The starting design is an antibody Fv, with heavy (HC) and light (LC) variable domains, set against a HicB-like antitoxin domain-containing protein from Sphingomonadaceae. All structures and binding effects here are computed rather than measured, and may be mistaken.

Target: MTHYIGVVHKDADSSYGIAFPDLPGCFSAGESLAELERNAIEALELFLDGEDVEAFPASDMTDIRAGLPEDDQGAMLMAVPFVRSGGRTVRVNFTVDAATLAAIDAAAKRRKLSRSAFLVSAAHNEMSGAH

Starting design: VH: DVKLVESGGGLVKPGGSLKLSCAASGFTFSSYSMSWVRQTPEKRLEWVAIINSDGSVSYYSDSVKGRFTISRDNAKNTLYLQMSSLKSEDTAMYYCTRVIRRSKDGDGEGYWGQGTSVTVSS VL: DIQMTQSPASLSASVGETVTITCRASGNINKYLAWYQQKQGKSPQLLVYNADNLADGVPSRFSGSGSGTQYSLKINSLQPEDFGSYYCQHYYLWSSTFGGGTKLEIK

Predicted starting complex, target first:
């Protein structure tokens, strides 16, 4: 289980926001700190889905604080857990016609992905409603 | 191939409004934060706004805060920028961008669209 | 907001030379810095991300370095296709700013 340190902010007339110094572009929001924490956990799962977590090392809270810009030194910090699902690859088999398989492999190659990586990505898009 | 195509630019008078769109394809749009960046006639690049992957959080540069609204429709793979109270200083080429998140093996091209031109003039 | 100071604003060099472009941030950006190349009439193209990672397809004669507030892009053995404009960008936390740009011209 890895914990990423989030930097929390709130204006008087807004919800809570959180951004992750170790994960550029990963941020979330919530109307309460409890909701923020739940939403932040989901944001980490979405951001790191299909990624090598080793490429995004988690910093200590002390290092995060030391690295914040002066204007953010007073910000609340939150340790948000990320649990990599199992980490175990499972072999699966399915049946598909040869022409469809060739199209899958061509599409995977265009994205510089293996067949397996492409199929997992496509399934994820469908499950999330990305059409 | 990653593809971002902006549209909706044009000529508008000061105080007017425009809505820009960016159609995305070739990647999992809902997994990425997205941004608008503009390039002035003087060739300076200025960040405009960022929106997270599910659209729940947005941040704006000080120059556009309160006047522009970034939004997204993940079902349509489309990013938007609603611009209001336009000023001559908003004249620029507006680019849709995918926010960098990968530390390796990322797509080295296709992070930016070709842009859509906005001119704010009397 | 963190401001980026990019230098030089313009640079004249010959094919085969080595050049260095620098960006200084007004506060720590923890290597969340990108370098872009823009050729005339084209949108910017990513060269380097996270300060020192080459984007896919970028020639190894490009390299990025730096930490904290000081960052550099080095181009070894300039080629004719390397002439154009270069920009740095920070993307630390919830905001971003760009450097003022460097126009690299053939001598």

Numbering runs sequentially along each chain, and residues without an HC or LC label belong to the target. The HC covers G25 and the strand from F27 to A29, while its CDR-H3 reaches F47 and E51. The LC rests on P21, P24 and P69, and on strand residues V7, H9 and A19.

In the first trial, HC I50 lies against F27 and HC S103 grazes F56. Would you estimate that HC I50M with HC S103E improves, impairs or maintains binding?

Prediction: Likely maintains it, so the parent sequence stays. Methionine keeps the F27 contact. Glutamate packs on A55 and F56 but nears the negative E51, so gain and repulsion may cancel.

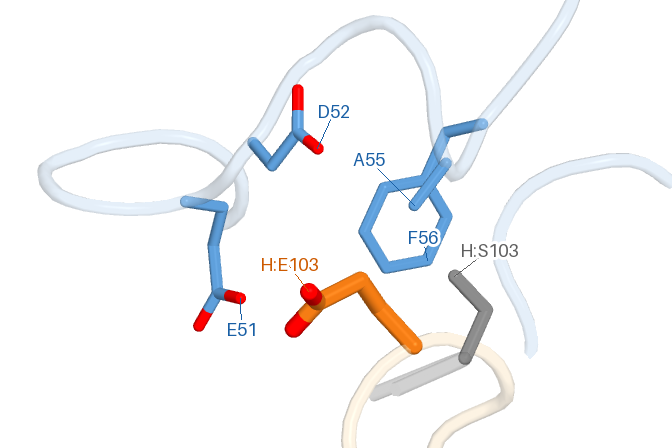
HC S103E near E51, A55 and F56, with the old side chain gray, the new one orange and target residues blue. Each close-up shows one of several predicted models, with close polar atoms joined by dashes; the text counts only contacts that most of the models share.

HC I100 in CDR-H3 brushes P24, and LC L93 in CDR-L3 packs against P21. Does the HC I100L, LC L93F variant weaken or strengthen the association?

Prediction: Weakens it. The variant cannot be placed reliably on the target, so contacts offer no explanation and neither edit can be singled out.

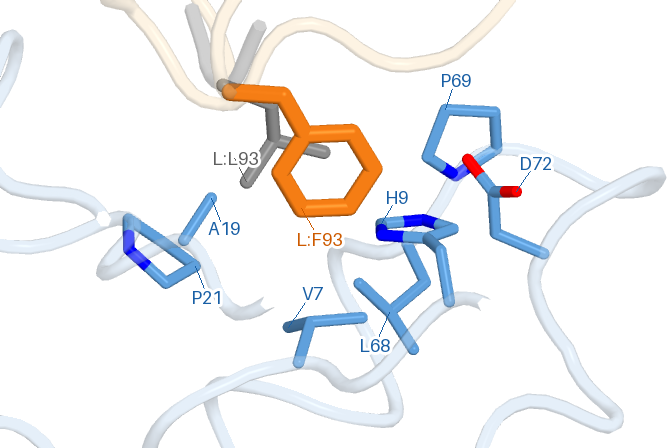
LC L93F beside V7, P21 and P69.

HC I51 only skims F27, and LC D56 in CDR-L2 has no consistent target contact. If the binder carried HC I51N and LC D56F, would binding get stronger?

Prediction: No, it would stay about the same. Neither new side chain holds a contact, probably because both lie outside the working interface.

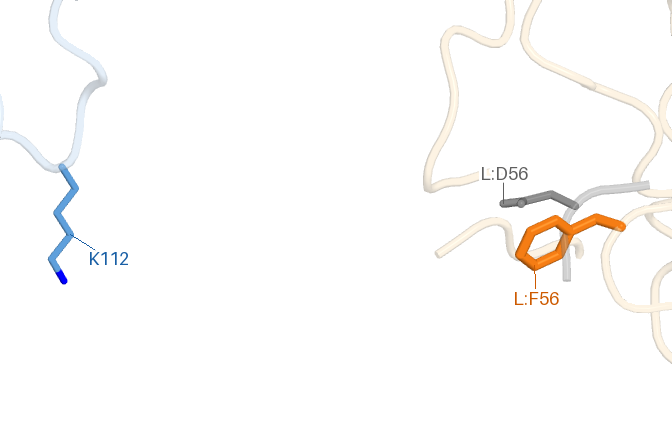
LC D56F with the target's K112.

HC S31 in CDR-H1 lightly touches L46. What does HC S31T do to binding?

Prediction: It leaves binding essentially unchanged. Threonine touches L46 just as lightly, so its extra methyl seems to add little.

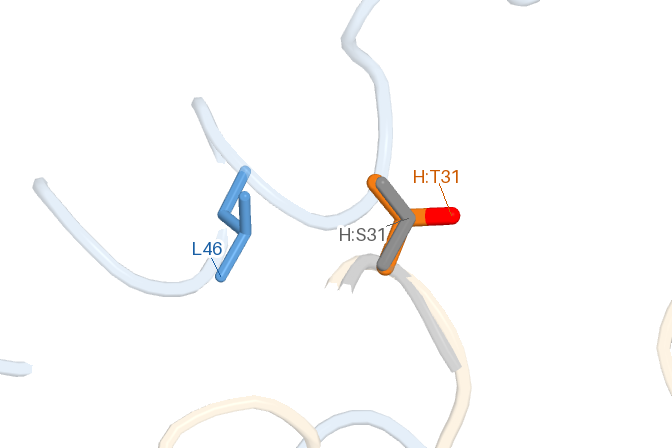
HC S31T next to L46.

LC S96 in CDR-L3 makes no lasting contact with the target. Do you expect LC S96W to improve, impair or maintain binding?

Prediction: Likely improves it, and this variant becomes the parent sequence. Tryptophan packs onto P24 and G25, where its broad ring plausibly covers surface that serine could not reach. LC Y32 also gains a hydrogen bond to D22, LC Y92 gains one to the G67 backbone, and LC L93 picks up P69.

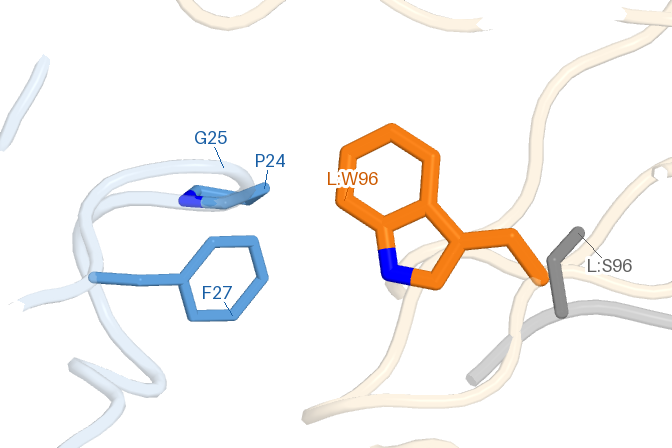
LC S96W with P24, G25 and F27.

HC V57 in CDR-H2 lies along F27, S28 and A29, while LC N30 hydrogen-bonds to the G67 backbone. Does the HC V57Q, LC N30Q variant weaken or strengthen the association?

Prediction: Does neither. HC Q57 keeps the strand contacts, but LC Q30 only grazes G67. The hydrogen bonds from LC N28 to G67 and LC Y32 to D22 also disappear, suggesting that these polar links are dispensable.

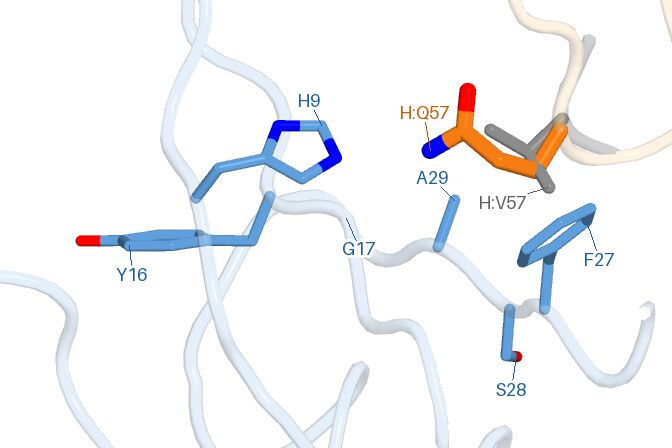
HC V57Q along F27, S28 and A29.

HC S56 brushes A29, and LC Y91 rests on P24. With HC S56I and LC Y91L, would the binder hold more tightly?

Prediction: No, binding would weaken greatly, and no dependable binding arrangement emerges. Losing an aromatic ring against proline could be responsible, though the two edits cannot be separated.

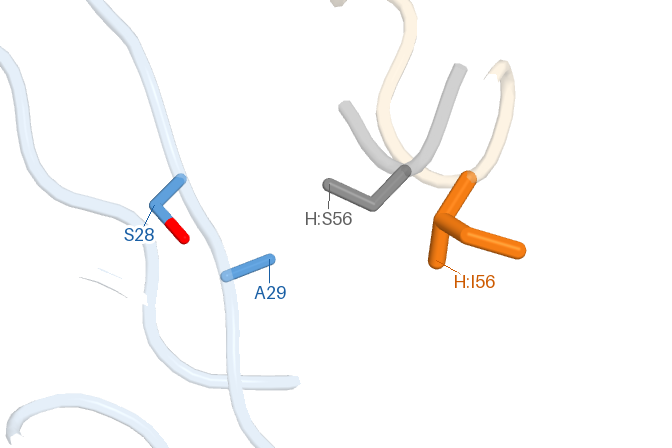
HC S56I near S28 and A29, with the variant superimposed on the parent's pose.

HC V57 packs along F27 to A29, and HC S103 has no regular contact in the current parent. What do HC V57N and HC S103F do to binding?

Prediction: They impair it severely. Yet asparagine keeps the packing and adds a hydrogen bond to the S28 backbone, while phenylalanine reaches A55 and P57. HC R102 trades F56 for P24 and a salt bridge with D22, and HC Y59 loses a hydrogen bond to H9. These shifts may reflect a disturbed fit that the new contacts cannot offset.

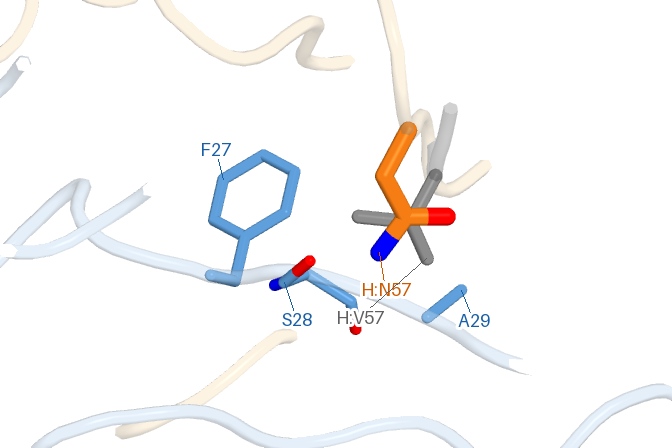
HC V57N beside F27, S28 and A29.

HC I100 makes only glancing contact with P24. Would you estimate that HC I100F improves, impairs or maintains binding?

Prediction: Likely maintains it. The ring finds no steady partner, and LC Y92 loses its hydrogen bond to G67. Position HC 100 appears to contribute little directly.

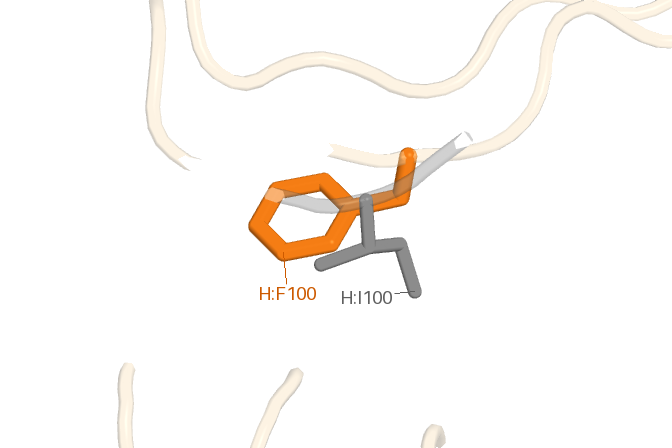
HC I100F, with no target residue close enough to draw.

HC S33 hydrogen-bonds to the G25 backbone, and LC Y91 packs on neighbouring P24. Does the HC S33D, LC Y91I variant weaken or strengthen the association?

Prediction: Weakens it greatly, leaving its placement uncertain. Aspartate would put a charge where a small hydroxyl fitted. This is also the second steep drop involving removal of LC Y91, although both came with another edit.

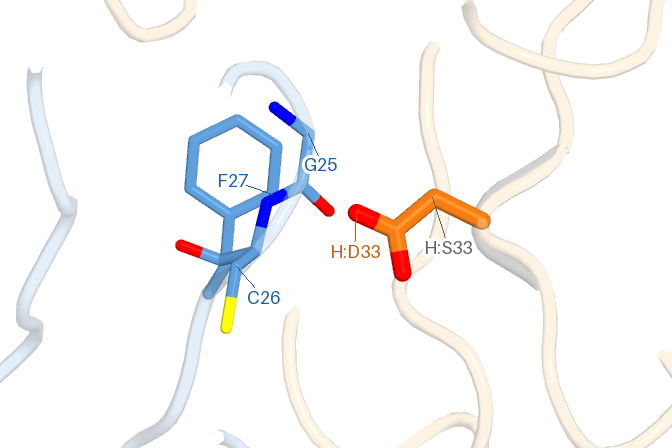
HC S33D near G25, C26 and F27, with the variant overlaid on the parent's pose.

In CDR-H3, HC R101 packs on F47 and E51, hydrogen-bonding to the F47 backbone and forming a salt bridge with E51. HC R102 lies against A55 and F56. If the binder carried HC R101K and HC R102P, would binding get stronger?

Prediction: Yes, and both edits enter the parent sequence. Lysine preserves the hydrogen bond and salt bridge, while proline packs between P24 and F56. A nonpolar ring may suit that spot better than arginine, though either edit could supply the gain.

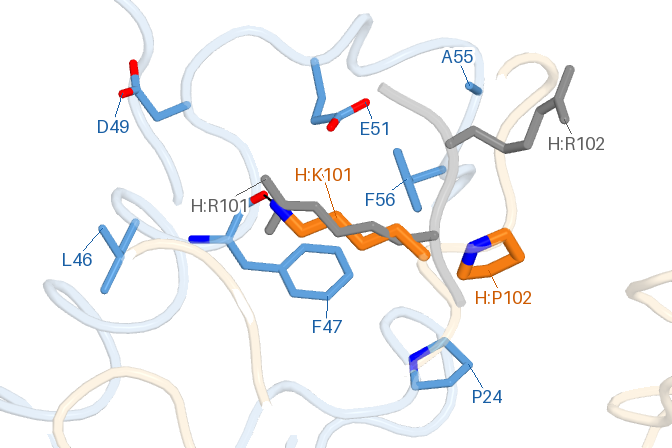
HC R101K and HC R102P among P24, F47, E51, A55 and F56.

LC L93 now packs against V7, P21 and P69. What does LC L93N do to binding?

Prediction: It impairs binding sharply. Asparagine brushes these residues and several neighbours without settling against any, and LC N30 loses its hydrogen bond to G67. A polar amide is probably a poor match for this hydrophobic patch.

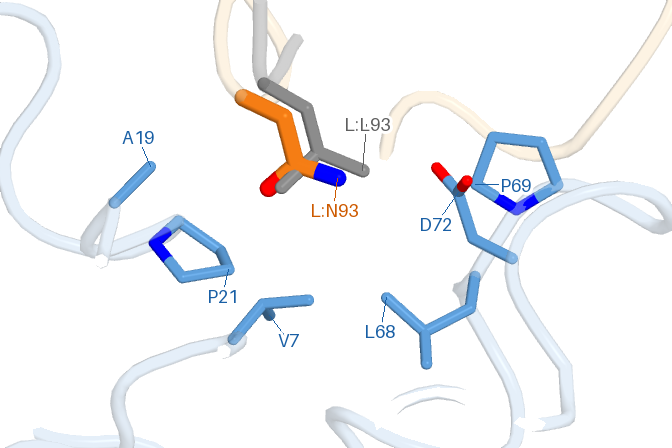
LC L93N among V7, A19, P21, L68, P69 and D72.

HC S31 skims L46, and HC P102 contacts P24 and F56. Do you expect HC S31T with HC P102F to improve, impair or maintain binding?

Prediction: Likely improves it greatly, and both edits are carried forward. Threonine only brushes L46, F47 and D49, while phenylalanine packs on P24. Nearby, HC K101 packs on E51, HC S103 meets A55, and HC K104 forms a backbone-to-backbone hydrogen bond with A55, though LC Y32 loses its bond to D22. Since HC S31T alone made little difference in an earlier parent, the phenylalanine is the likelier cause, perhaps by reseating CDR-H3.

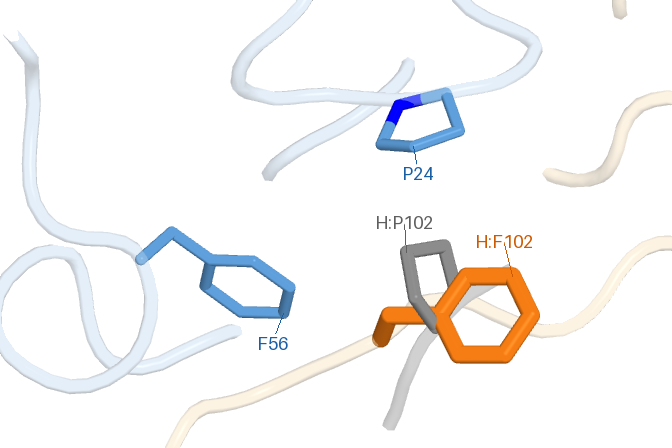
HC P102F with P24 and F56.

HC S103 rests on A55 and F56, and LC W94 covers V7, H9 and A19. Does the HC S103T, LC W94R variant weaken or strengthen the association?

Prediction: Weakens it. Arginine keeps H9 and forms a salt bridge with D72, but gives up V7 and A19. Threonine retains only F56, HC F102 leaves P24, and HC K104 loses its hold on A55. The new charge pair and added LC I2 contact with P69 apparently cannot repay these losses.

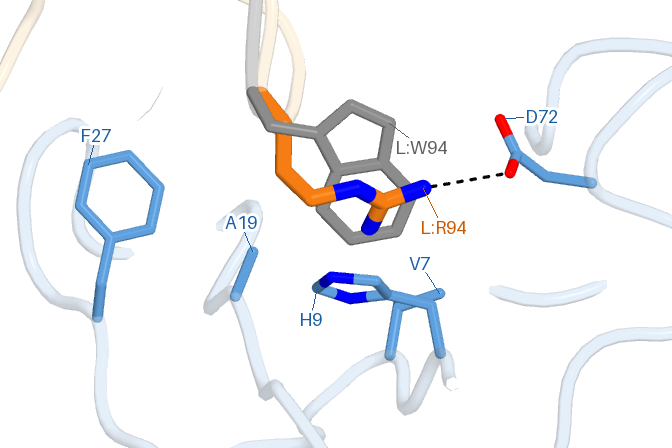
LC W94R with V7, H9, A19 and D72.

HC I50 packs against F27, and LC L93 against V7 and P69. If the binder carried HC I50V and LC L93F, would binding get stronger?

Prediction: No, it would weaken greatly. Valine still meets F27, and phenylalanine adds contacts with P21, G67 and L68, but LC N28 loses its hydrogen bond to G67. Both variants containing LC L93F fare worse, hinting that the ring is too bulky, although it is never tested alone.

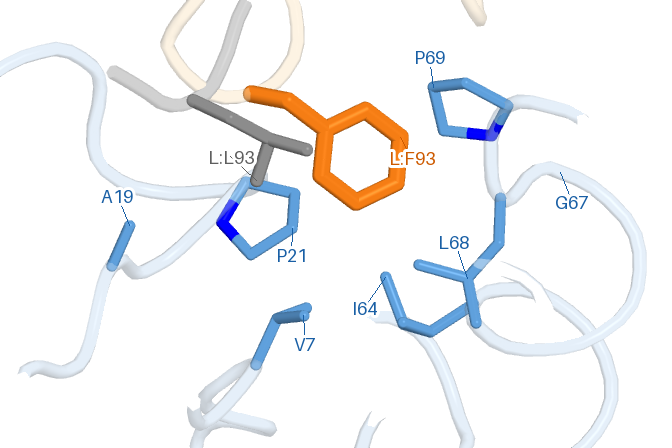
LC L93F among V7, P21, G67, L68 and P69.

The best design carries HC S31T, HC R101K, HC R102F and LC S96W. It is predicted to bind far better than the starting design, with a confidently modelled interface.

Final design: VH: DVKLVESGGGLVKPGGSLKLSCAASGFTFSTYSMSWVRQTPEKRLEWVAIINSDGSVSYYSDSVKGRFTISRDNAKNTLYLQMSSLKSEDTAMYYCTRVIKFSKDGDGEGYWGQGTSVTVSS VL: DIQMTQSPASLSASVGETVTITCRASGNINKYLAWYQQKQGKSPQLLVYNADNLADGVPSRFSGSGSGTQYSLKINSLQPEDFGSYYCQHYYLWSWTFGGGTKLEIK

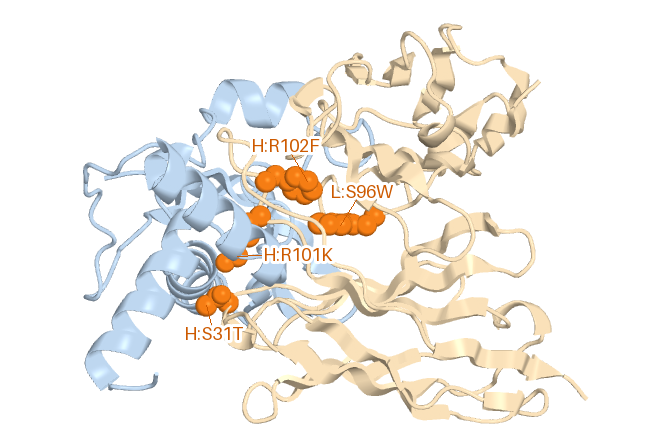
The final complex, with the target pale blue, the binder pale orange and side chains that differ from the start as orange spheres.

For this target, the predictions favor aromatic rings around P24 and G25, supplied by LC W96, HC F102, LC Y91 and LC Y32. They favor leucine at LC 93 and tryptophan at LC 94 over the patch spanning V7, A19 and P69, and a positive side chain at HC 101 facing E51. The best design also keeps small serines at HC 33 against G25 and HC 103 against A55, with HC I50, N52, V57 and Y59 gathered around F27.

The clearest thing to avoid is a polar residue like asparagine at LC 93. Paired edits also caution against phenylalanine there or at HC 103, aliphatic replacements for LC Y91, and charges at HC 33 or LC 94. Extra contacts alone do not ensure stronger predicted binding: each side chain has to suit the size and chemistry of its site.